# Reshaping a nanobody against a short chain dehydrogenase

Target, a short chain dehydrogenase from Bacillaceae: MRKVAIVTGGVSGIGKAICKELVGRHVFVIIADINEHDGRLLEAELNKDTSNARFVELNVIDFENVEHVISNVYEEFQRLDYLFNNAGIAMYGEIYDMTIDN

Starting nanobody (VHH): QVQLVESVGGLVQPGDSLRLSCAASGPFDRVQMIAWFRQVPGKEREFVSHIYRSGKTKYADSVEGRFTISRDSAKRTVYLQMNTLAPEDTAAYYCAASQYWGKSSTSPSGYDSWGQGTLVTVSS

This is the structural model for those sequences.
């Protein structure tokens, strides 16, 4: 099964670079950002040859939004291997707990 | 915005099968999940089944093993095959879609587009 990562702030410079690096390592990337326009452009770029990424709108200060995104990613893909907190979610202890062993 | 239209339901006997369809139009490529809910008058809408964009499915305990959700992406249509119907399955059935993972997948509040509903009656 292909590994799955969420990258918060995935449309901005560093976040975008992380997304591209993960796709280069054959990791499926959830691009999580509030910027839908640029997020859809990045999604299309990363998916030009095959399905590598999916954009989701995420407001990192909306904790219910964050919890539902993580839960739905896990439910759909049955795994979540990496969470890159580039956008500054104050969840460092919870992030460790969300790195779920399969 | 995605528009959803359910097929006509029906009146059936206990033990019968019925297949509902939900035709989607509009920006279907942005839909993250499509679900079926049902509602008995005077009660809240109850989760029946959903299918994620990946094809992963989930069922309420009350219908698992009897109902099957499936999707035909070419026709932009989601189906609910309902087998071994019983009087307790009598309800208005609604198709719903969500463009966001940021909401509950089994609560009506997690869905932002709804069909008109279709009545399924299983005689008692």
């Amino acid at each position: 099964m292909r590994k799955v990562a969420i990258v918060t702030g995935g449309v901005s410079g560093i976040g975008k670079a992380i997304c591209k690096e993960l796709v280069g390592r054959h990791v499926f990337v959830i691009i999580a950002d509030i910027n839908e326009h640029d997020g859809r452009l990045l999604e299309a770029e990363l998916n030009k040859d095959t399905s590598n990424a999916r954009f989701v709108e995420l407001n990192v200060i909306d904790f219910e939004n964050v919890e539902h995104v993580i839960s739905n990613v896990y439910e759909e893909f049955q795994r979540l291997d990496y969470l890159f907190n580039n956008a500054g979610i104050a969840m460092y202890g919870e992030i460790y707990d969300m790195t779920i062993d399969n | 915005q995605v528009q959803l239209v359910e097929s006509v339901g029906g009146l059936v006997q206990p033990g019968d099968s019925l297949r509902l369809s939900c035709a989607a139009s509009g920006p279907f490529d942005r839909v993250q999940m499509i679900a079926w809910f049902r509602q008995v008058p005077g009660k809240e809408r109850e989760f029946v089944s959903h299918i994620y964009r990946s094809g992963k499915t989930k069922y309420a305990d009350s219908v698992e093993g009897r109902f099957t959700i499936s999707r035909d992406s070419a026709k932009r249509t989601v189906y609910l095959q309902m087998n071994t119907l019983a009087p307790e399955d009598t309800a208005a059935y609604y198709c719903a879609a969500s463009q966001y993972w940021g909401k509950s997948s089994t609560s009506p509040s997690g869905y932002d587009s709804w069909g008109q509903g279709t009545l399924v009656t299983v005689s008692s």

The site centers on a target helix bearing Asn65, His68, Val69, Asn72, Glu75 and Glu76, beside a strand bearing Arg54 and Val56. Numbering is sequential along each chain. All structures and binding outcomes here are computed predictions, not measurements. Each variant is built on, and compared with, the baseline, the best design so far.

## The helix face and the neighboring strand

The first mutation is Tyr52Leu in CDR2, where tyrosine packs on the target's Asn72, Glu75 and Glu76 and hydrogen-bonds to Asn72 and Glu75. The variant ranks lower. No reliable pose emerges, perhaps because leucine cannot cover the helix as a flat ring does.

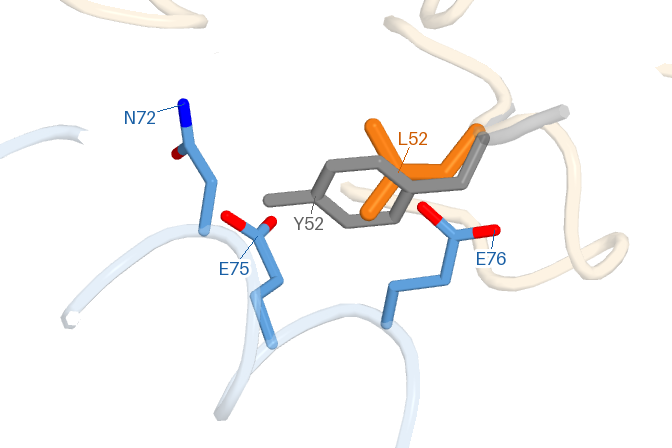
Tyr52Leu, with the old side chain gray, the new one orange, and target Asn72, Glu75 and Glu76 blue. In every panel, a dashed line is a polar contact in that particular model; some don't hold up in repeat predictions, and the text doesn't count them.

Next, Tyr52Phe is paired with Trp101Leu in CDR3. The tryptophan lies against target Ile30, Arg54, Val56, Val69, Asn72, Val73 and Phe77, and hydrogen-bonds to Glu76. This variant is expected to be a stronger binder and becomes the baseline. Phe52 keeps the ring's packing without its hydrogen bonds, Leu101 rests on target Val56 and Asn72, and Gly102 gains a backbone hydrogen bond to target Asn65. A smaller residue may seat the loop better, though either mutation could be responsible.

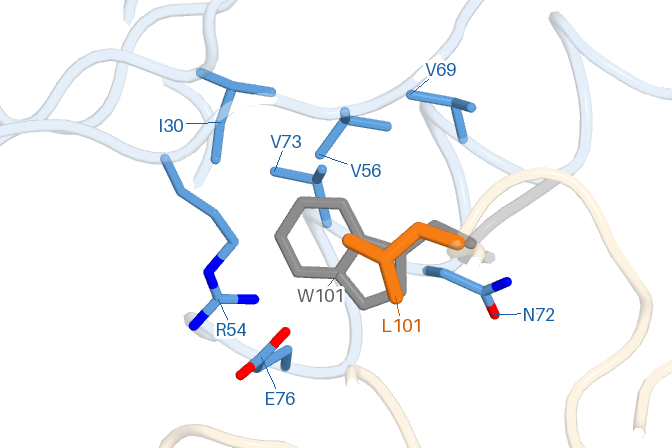
Trp101Leu amid target Ile30, Arg54, Val56, Val69, Asn72, Val73 and Glu76.

Leu101Ser replaces the leucine packed on target Val56 and Asn72, and the design ranks lower. Serine holds no steady contact, probably being too small and polar for this partly hydrophobic patch.

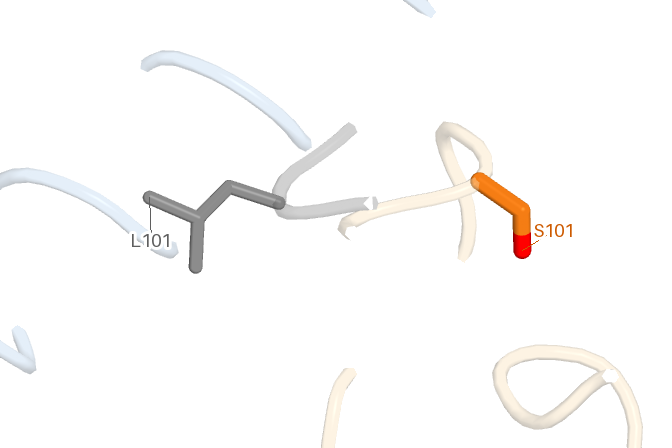
Leu101Ser, with the old binder laid onto the new pose and no target residue near enough to draw.

Leu101Val shortens the same side chain, while Gly102Gln alters the neighbor bonded to target Asn65. A much weaker binder is expected. With no dependable pose, lost reach and added bulk remain equally possible causes.

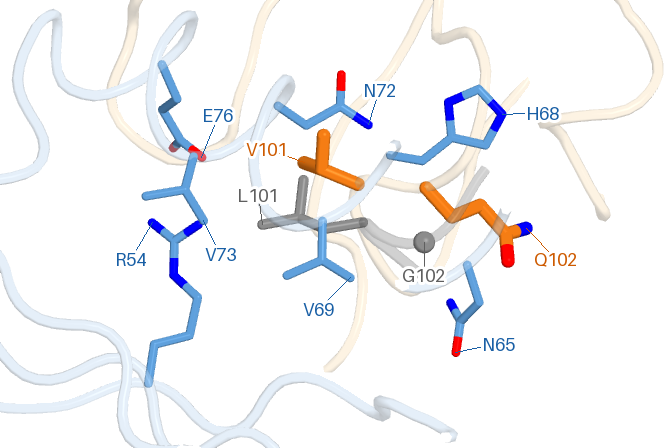
Leu101Val and Gly102Gln laid onto the earlier pose, near target Asn65, His68, Val69 and Asn72.

Phe52Ser removes the ring from target Asn72, Glu75 and Glu76. The variant ranks far lower. Its pose is again unresolved, which suggests that the ring helps position CDR2.

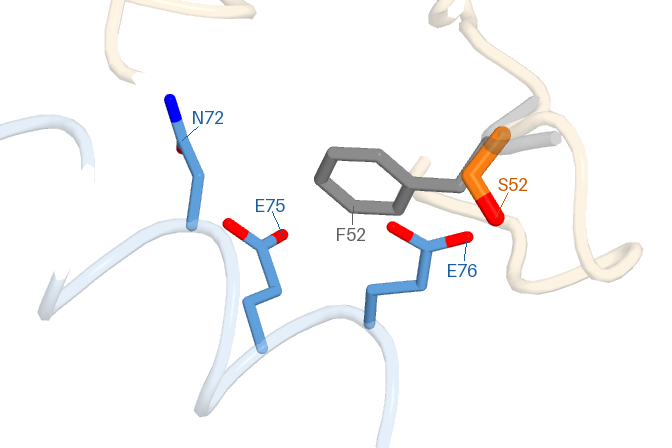
Phe52Ser laid onto the earlier pose, beside target Asn72, Glu75 and Glu76.

## The margins of the site

Tyr100Thr changes a CDR3 residue that leans on target Glu57. It ranks higher and is carried forward. Threonine makes no lasting contact, and Phe52 loses its packing on target Asn72, so the contacts do not explain the gain.

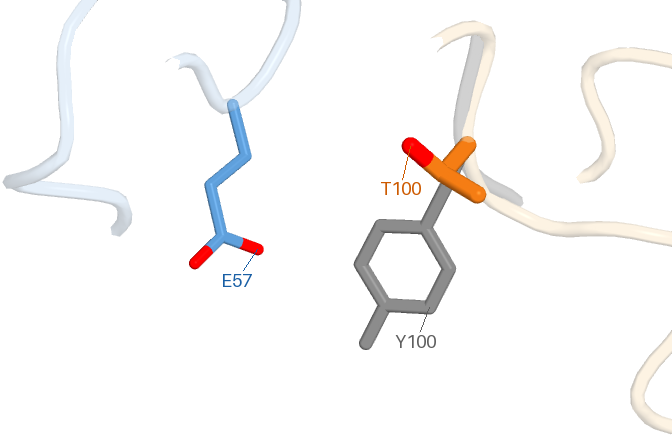
Tyr100Thr beside target Glu57.

Lys56Ala, Ser104Lys and Ser105Leu come together. Lys56 packs on target Glu76 and Gln78, Ser104 grazes His68, and Ser105 grazes Asn72 and Glu75. Expected to be a stronger binder, this variant becomes the baseline. Ala56 still meets target Glu76, Lys104 only brushes His68, and Leu105 now packs on Asn72. That added packing may help, but no mutation is tested alone.

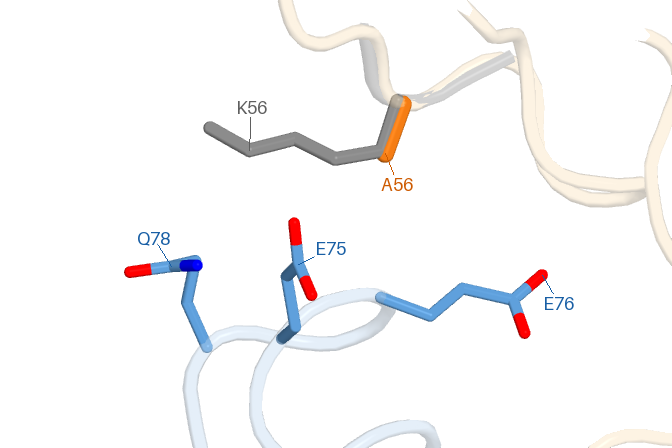
Lys56Ala near target Glu75, Glu76 and Gln78.

## Along the helix, from Asn65 to Glu76

The next variant combines Phe52Trp, Lys58Tyr and Leu101Ile. Phe52 covers target Glu75 and Glu76, and Lys58 forms a salt bridge with Glu75. Leu101 packs on target Val56 and Asn72, its backbone bonded to Val69 and Asn72. The result ranks far lower. Trp52 and Ile101 keep their packing, but Tyr58 hardly reaches target Glu75, and the binder's Arg53 approaches the like-charged target Arg40. Poorer charge pairing may contribute, as may the altered shapes.

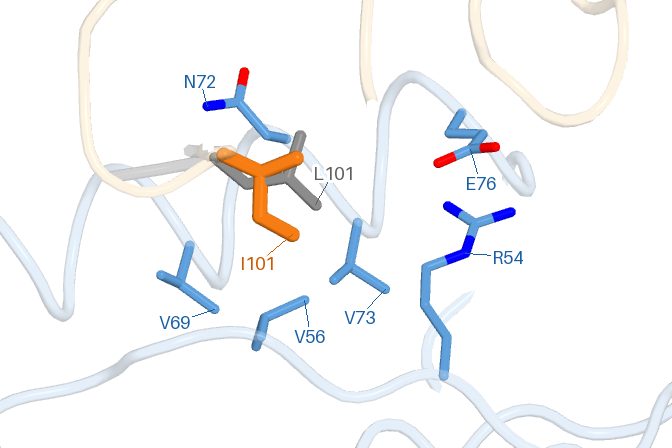
Leu101Ile among target Arg54, Val56, Val69, Asn72, Val73 and Glu76.

Asp29Val changes a CDR1 residue with no steady contact, and Gly102Val one that here skims target Glu64, Asn65, His68 and Val69. The pair is expected to be a much weaker binder. Val102 presses on target Asn65 and Val69, the pose shifts, and Arg30 stops packing on target Arg40. A side chain branched so near the backbone may crowd the helix, although Asp29Val could also matter.

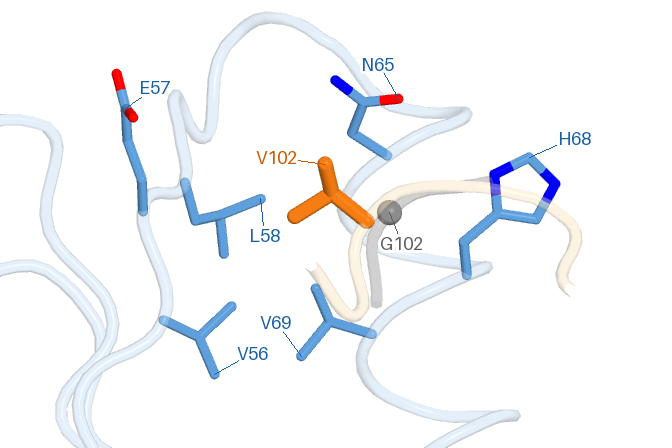
Gly102Val near target Val56, Glu57, Asn65, His68 and Val69.

Phe52His changes the ring over target Glu75 and Glu76, while Arg53Ser removes an arginine packed on target Arg54 despite their like charges. This design ranks far lower. His52 hydrogen-bonds to both glutamates, but Ser53 scarcely touches target Arg54, and the binder's Ser54 loses its backbone bond to Glu76. The new polar contacts apparently cannot replace what is lost.

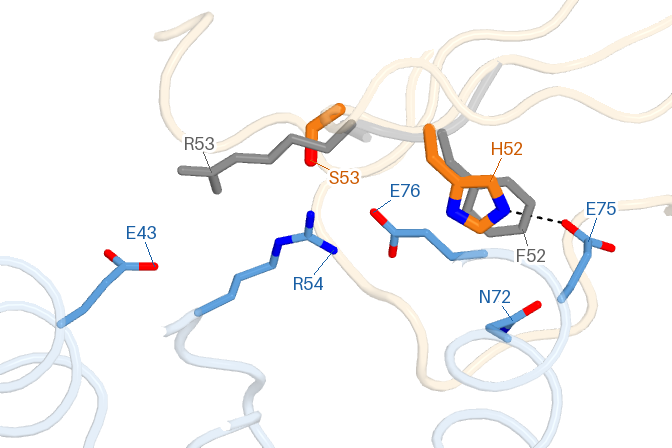
Phe52His and Arg53Ser with target Arg54, Asn72, Glu75 and Glu76.

## CDR2 between the target's Arg54 and Glu75

His50Tyr alters a residue just touching target Glu75, and Arg53Tyr again replaces the arginine resting on target Arg54. A weaker binder is expected. Both tyrosines make only glancing contact, and Arg30 loses its packing on target Arg40. The packing of Arg53 may be worth more than its repulsion costs.

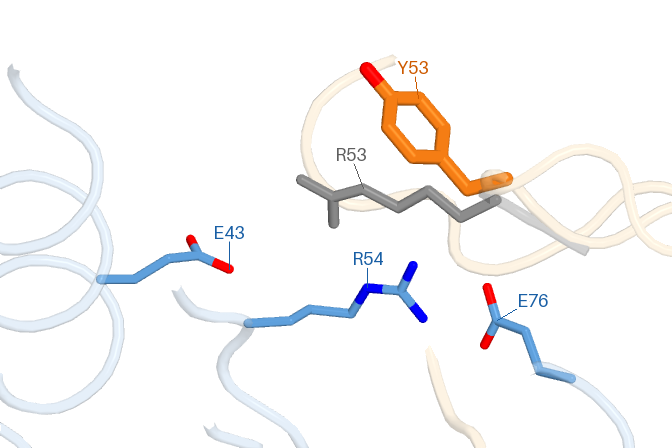
Arg53Tyr near target Glu43, Arg54 and Glu76.

Met33Val changes a CDR1 residue without steady contact, and Ser54Thr one that grips target Glu76 through backbone and side-chain hydrogen bonds. The variant ranks higher and takes over as baseline. Thr54 keeps those bonds and also packs on target Phe77, while Arg53 gains a backbone bond to Glu76. Threonine plausibly helps by adding a methyl while keeping the hydroxyl, though Val33 could act indirectly.

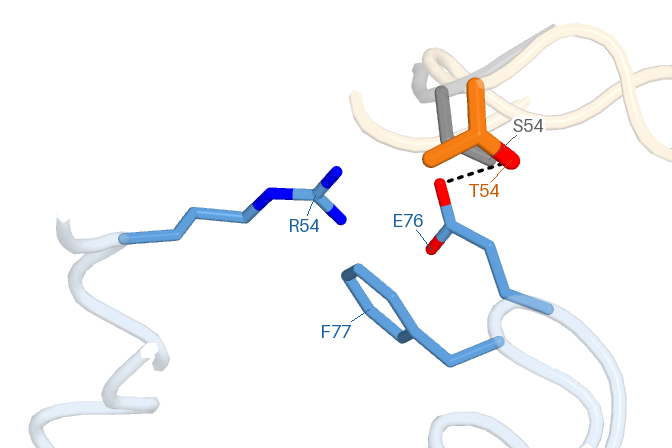
Ser54Thr against target Arg54, Glu76 and Phe77.

## The CDR3 contacts and their CDR2 neighbors

Leu101Ile reshapes the residue on target Val56 and Asn72, and Lys104Pro replaces a lysine that brushes His68. Together they rank far lower. Pro104 packs on target His68, but Ile101 loses the backbone bond to Val69, Arg53 its bond to Glu76, and Lys58 its salt bridge. Both new residues restrict the backbone and may distort the loop.

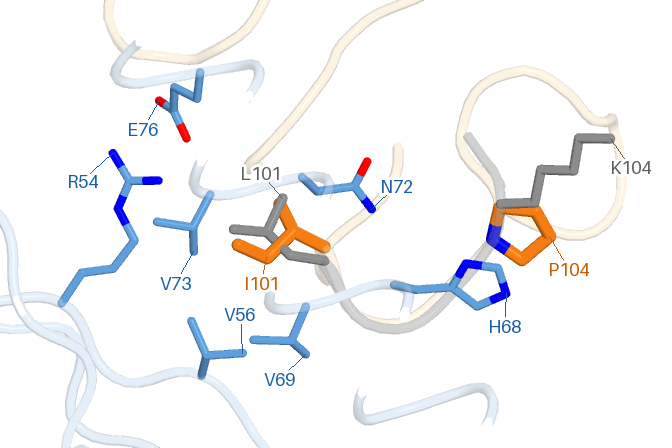
Leu101Ile and Lys104Pro with target Val56, His68, Val69 and Asn72.

Phe52Tyr restores the hydroxyl over target Glu75 and Glu76, and Leu101Thr replaces the leucine on Val56 and Asn72. The variant is expected to be a weaker binder. Tyr52 hydrogen-bonds to target Glu75 and Thr101 to target Arg54, but the leucine's packing disappears and Arg53 loses its contacts. As with serine, a small polar residue seems ill suited to position 101.

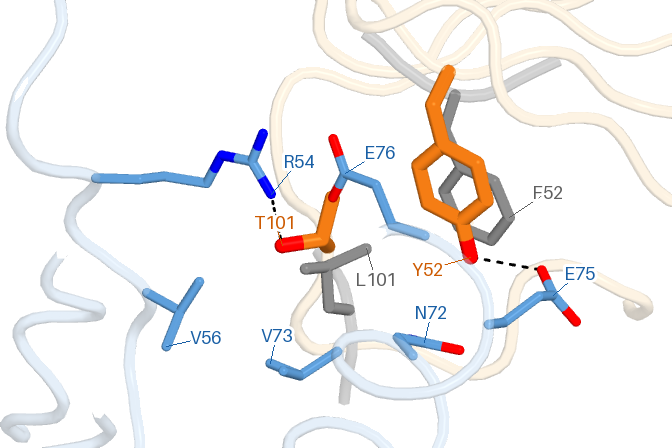
Leu101Thr and Phe52Tyr with target Arg54, Val56, Asn72, Glu75 and Glu76.

## The charged rim and the helix surface

Ala56Ser and Lys58Arg change residues that respectively pack on target Glu76 and pair with Glu75. The ranking is essentially unchanged, so the baseline stays. Ser56 adds a hydrogen bond to the backbone of target Glu76, and Arg58 keeps the salt bridge, suggesting that either positive side chain serves.

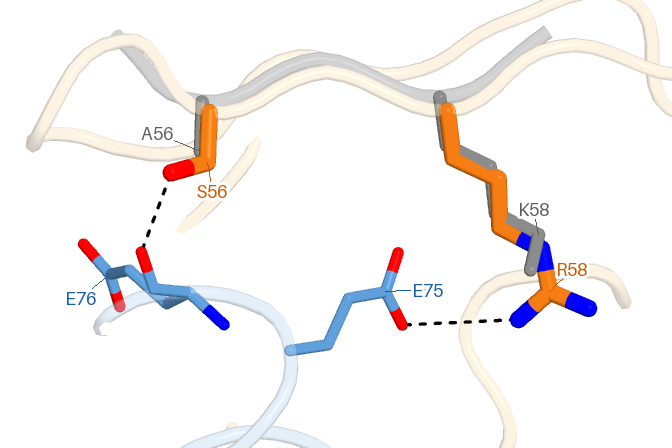
Ala56Ser and Lys58Arg beside target Glu75 and Glu76.

Arg30Leu, Phe52Tyr and Thr100Ser follow. Arg30 forms a salt bridge with target Glu36 while lying against the like-charged Arg40, Phe52 covers the helix glutamates, and Thr100 has no steady partner. This variant ranks about level and is not adopted. Leu30 gives up both attraction and repulsion, which may cancel, Tyr52 bonds to target Glu75, and Ser100 stays clear. Tyrosine's apparent tolerance points to Leu101Thr as the likelier cost in their earlier pairing.

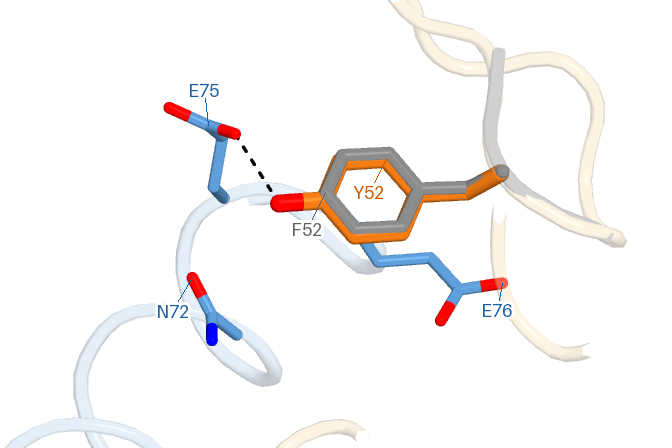
Phe52Tyr over target Asn72, Glu75 and Glu76.

Phe52Leu, Leu101Phe and Lys104His alter, in turn, the contacts with the target's helix glutamates, with Val56 and Asn72, and with His68. The expected result is a much weaker binder. All the new side chains pack, with Phe101 reaching target Val73, yet the backbone bond to Val69 and the Lys58 salt bridge vanish. Leucine at 52 already ranked lower alone and is a likely contributor.

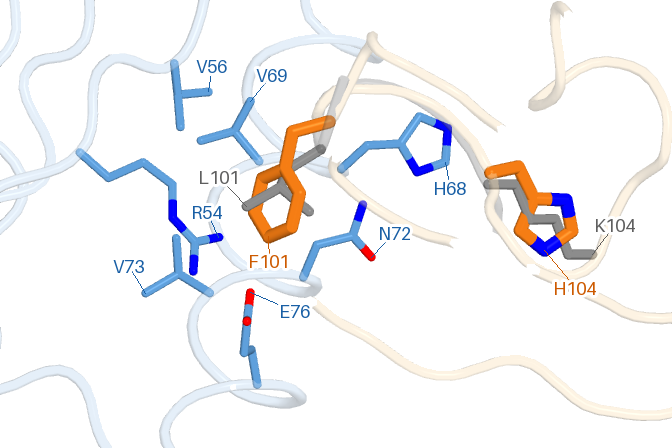
Leu101Phe and Lys104His near target Val56, His68, Val69, Asn72 and Val73.

Arg30Gln removes the charge between target Glu36 and Arg40, and Gly102Asn changes the glycine whose backbone bonds to Asn65. The variant ranks about the same and is set aside. Gln30 still packs on target Arg40, and Asn102 adds hydrogen bonds to Asn65 and the Glu57 backbone. These gains may be offset by the lost salt bridges of Arg30 and Lys58.

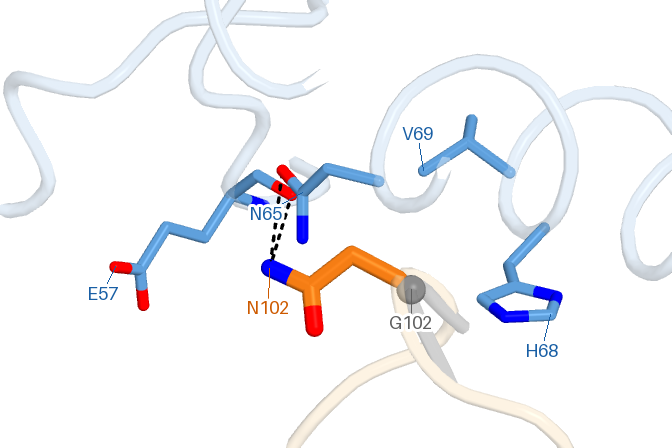
Gly102Asn with target Glu57, Asn65, His68 and Val69.

Phe52Gly strips away the side chain covering target Glu75 and Glu76. It ranks lower. Glycine only grazes target Glu76, and a new bond from Gln32 to the backbone of target Phe55 apparently cannot make up for the ring.

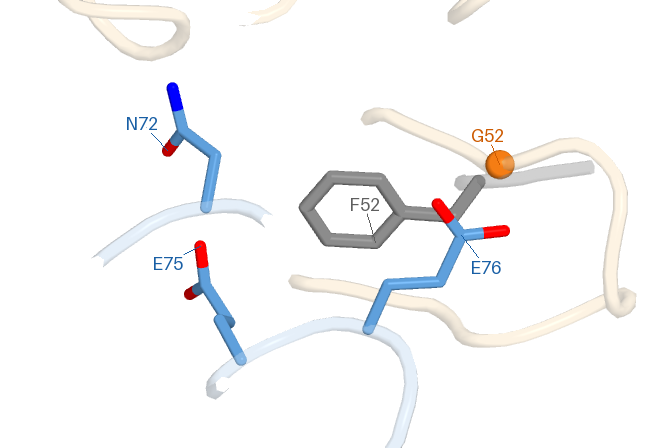
Phe52Gly beside target Asn72, Glu75 and Glu76.

## The assembled interface

The best design carries Met33Val, Tyr52Phe, Ser54Thr, Lys56Ala, Tyr100Thr, Trp101Leu, Ser104Lys and Ser105Leu. It ranks far higher than the start, with a confidently predicted interface.

Its sequence is: QVQLVESVGGLVQPGDSLRLSCAASGPFDRVQVIAWFRQVPGKEREFVSHIFRTGATKYADSVEGRFTISRDSAKRTVYLQMNTLAPEDTAAYYCAASQTLGKKLTSPSGYDSWGQGTLVTVSS

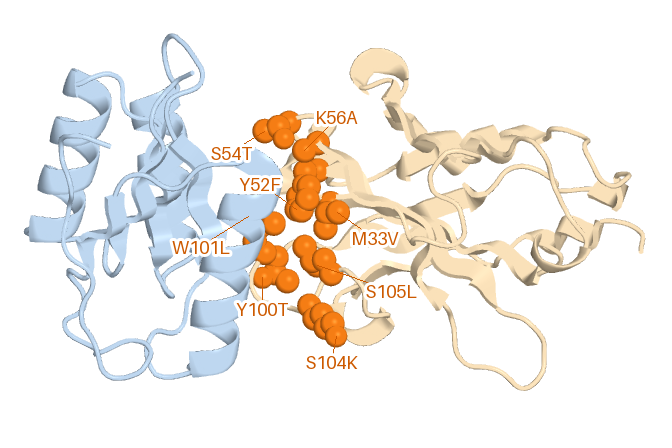
The final complex, with the target pale blue, the binder pale orange, and side chains that differ from the start as orange spheres.

The predictions favor phenylalanine or tyrosine at binder position 52, over the target's Glu75 and Glu76, and leucine at 101, against its Val56 and Asn72. Around these anchors, they favor Arg53 on target Arg54, threonine at 54 bonded to Glu76, and a positive charge at 58 facing Glu75. The best design also has small residues at 56 and 100 and leucine at 105, though only the change at 100 is tested alone. Position 30 appears tolerant, and 102 accepts glycine or asparagine.

The predictions argue against losing the ring at 52 or placing a small polar residue at 101. Variants with branching next to the backbone at 101 or 102, or without Arg53, also rank lower, though always alongside other mutations. On this target, extra hydrogen bonds seem a poor substitute for well-fitted packing.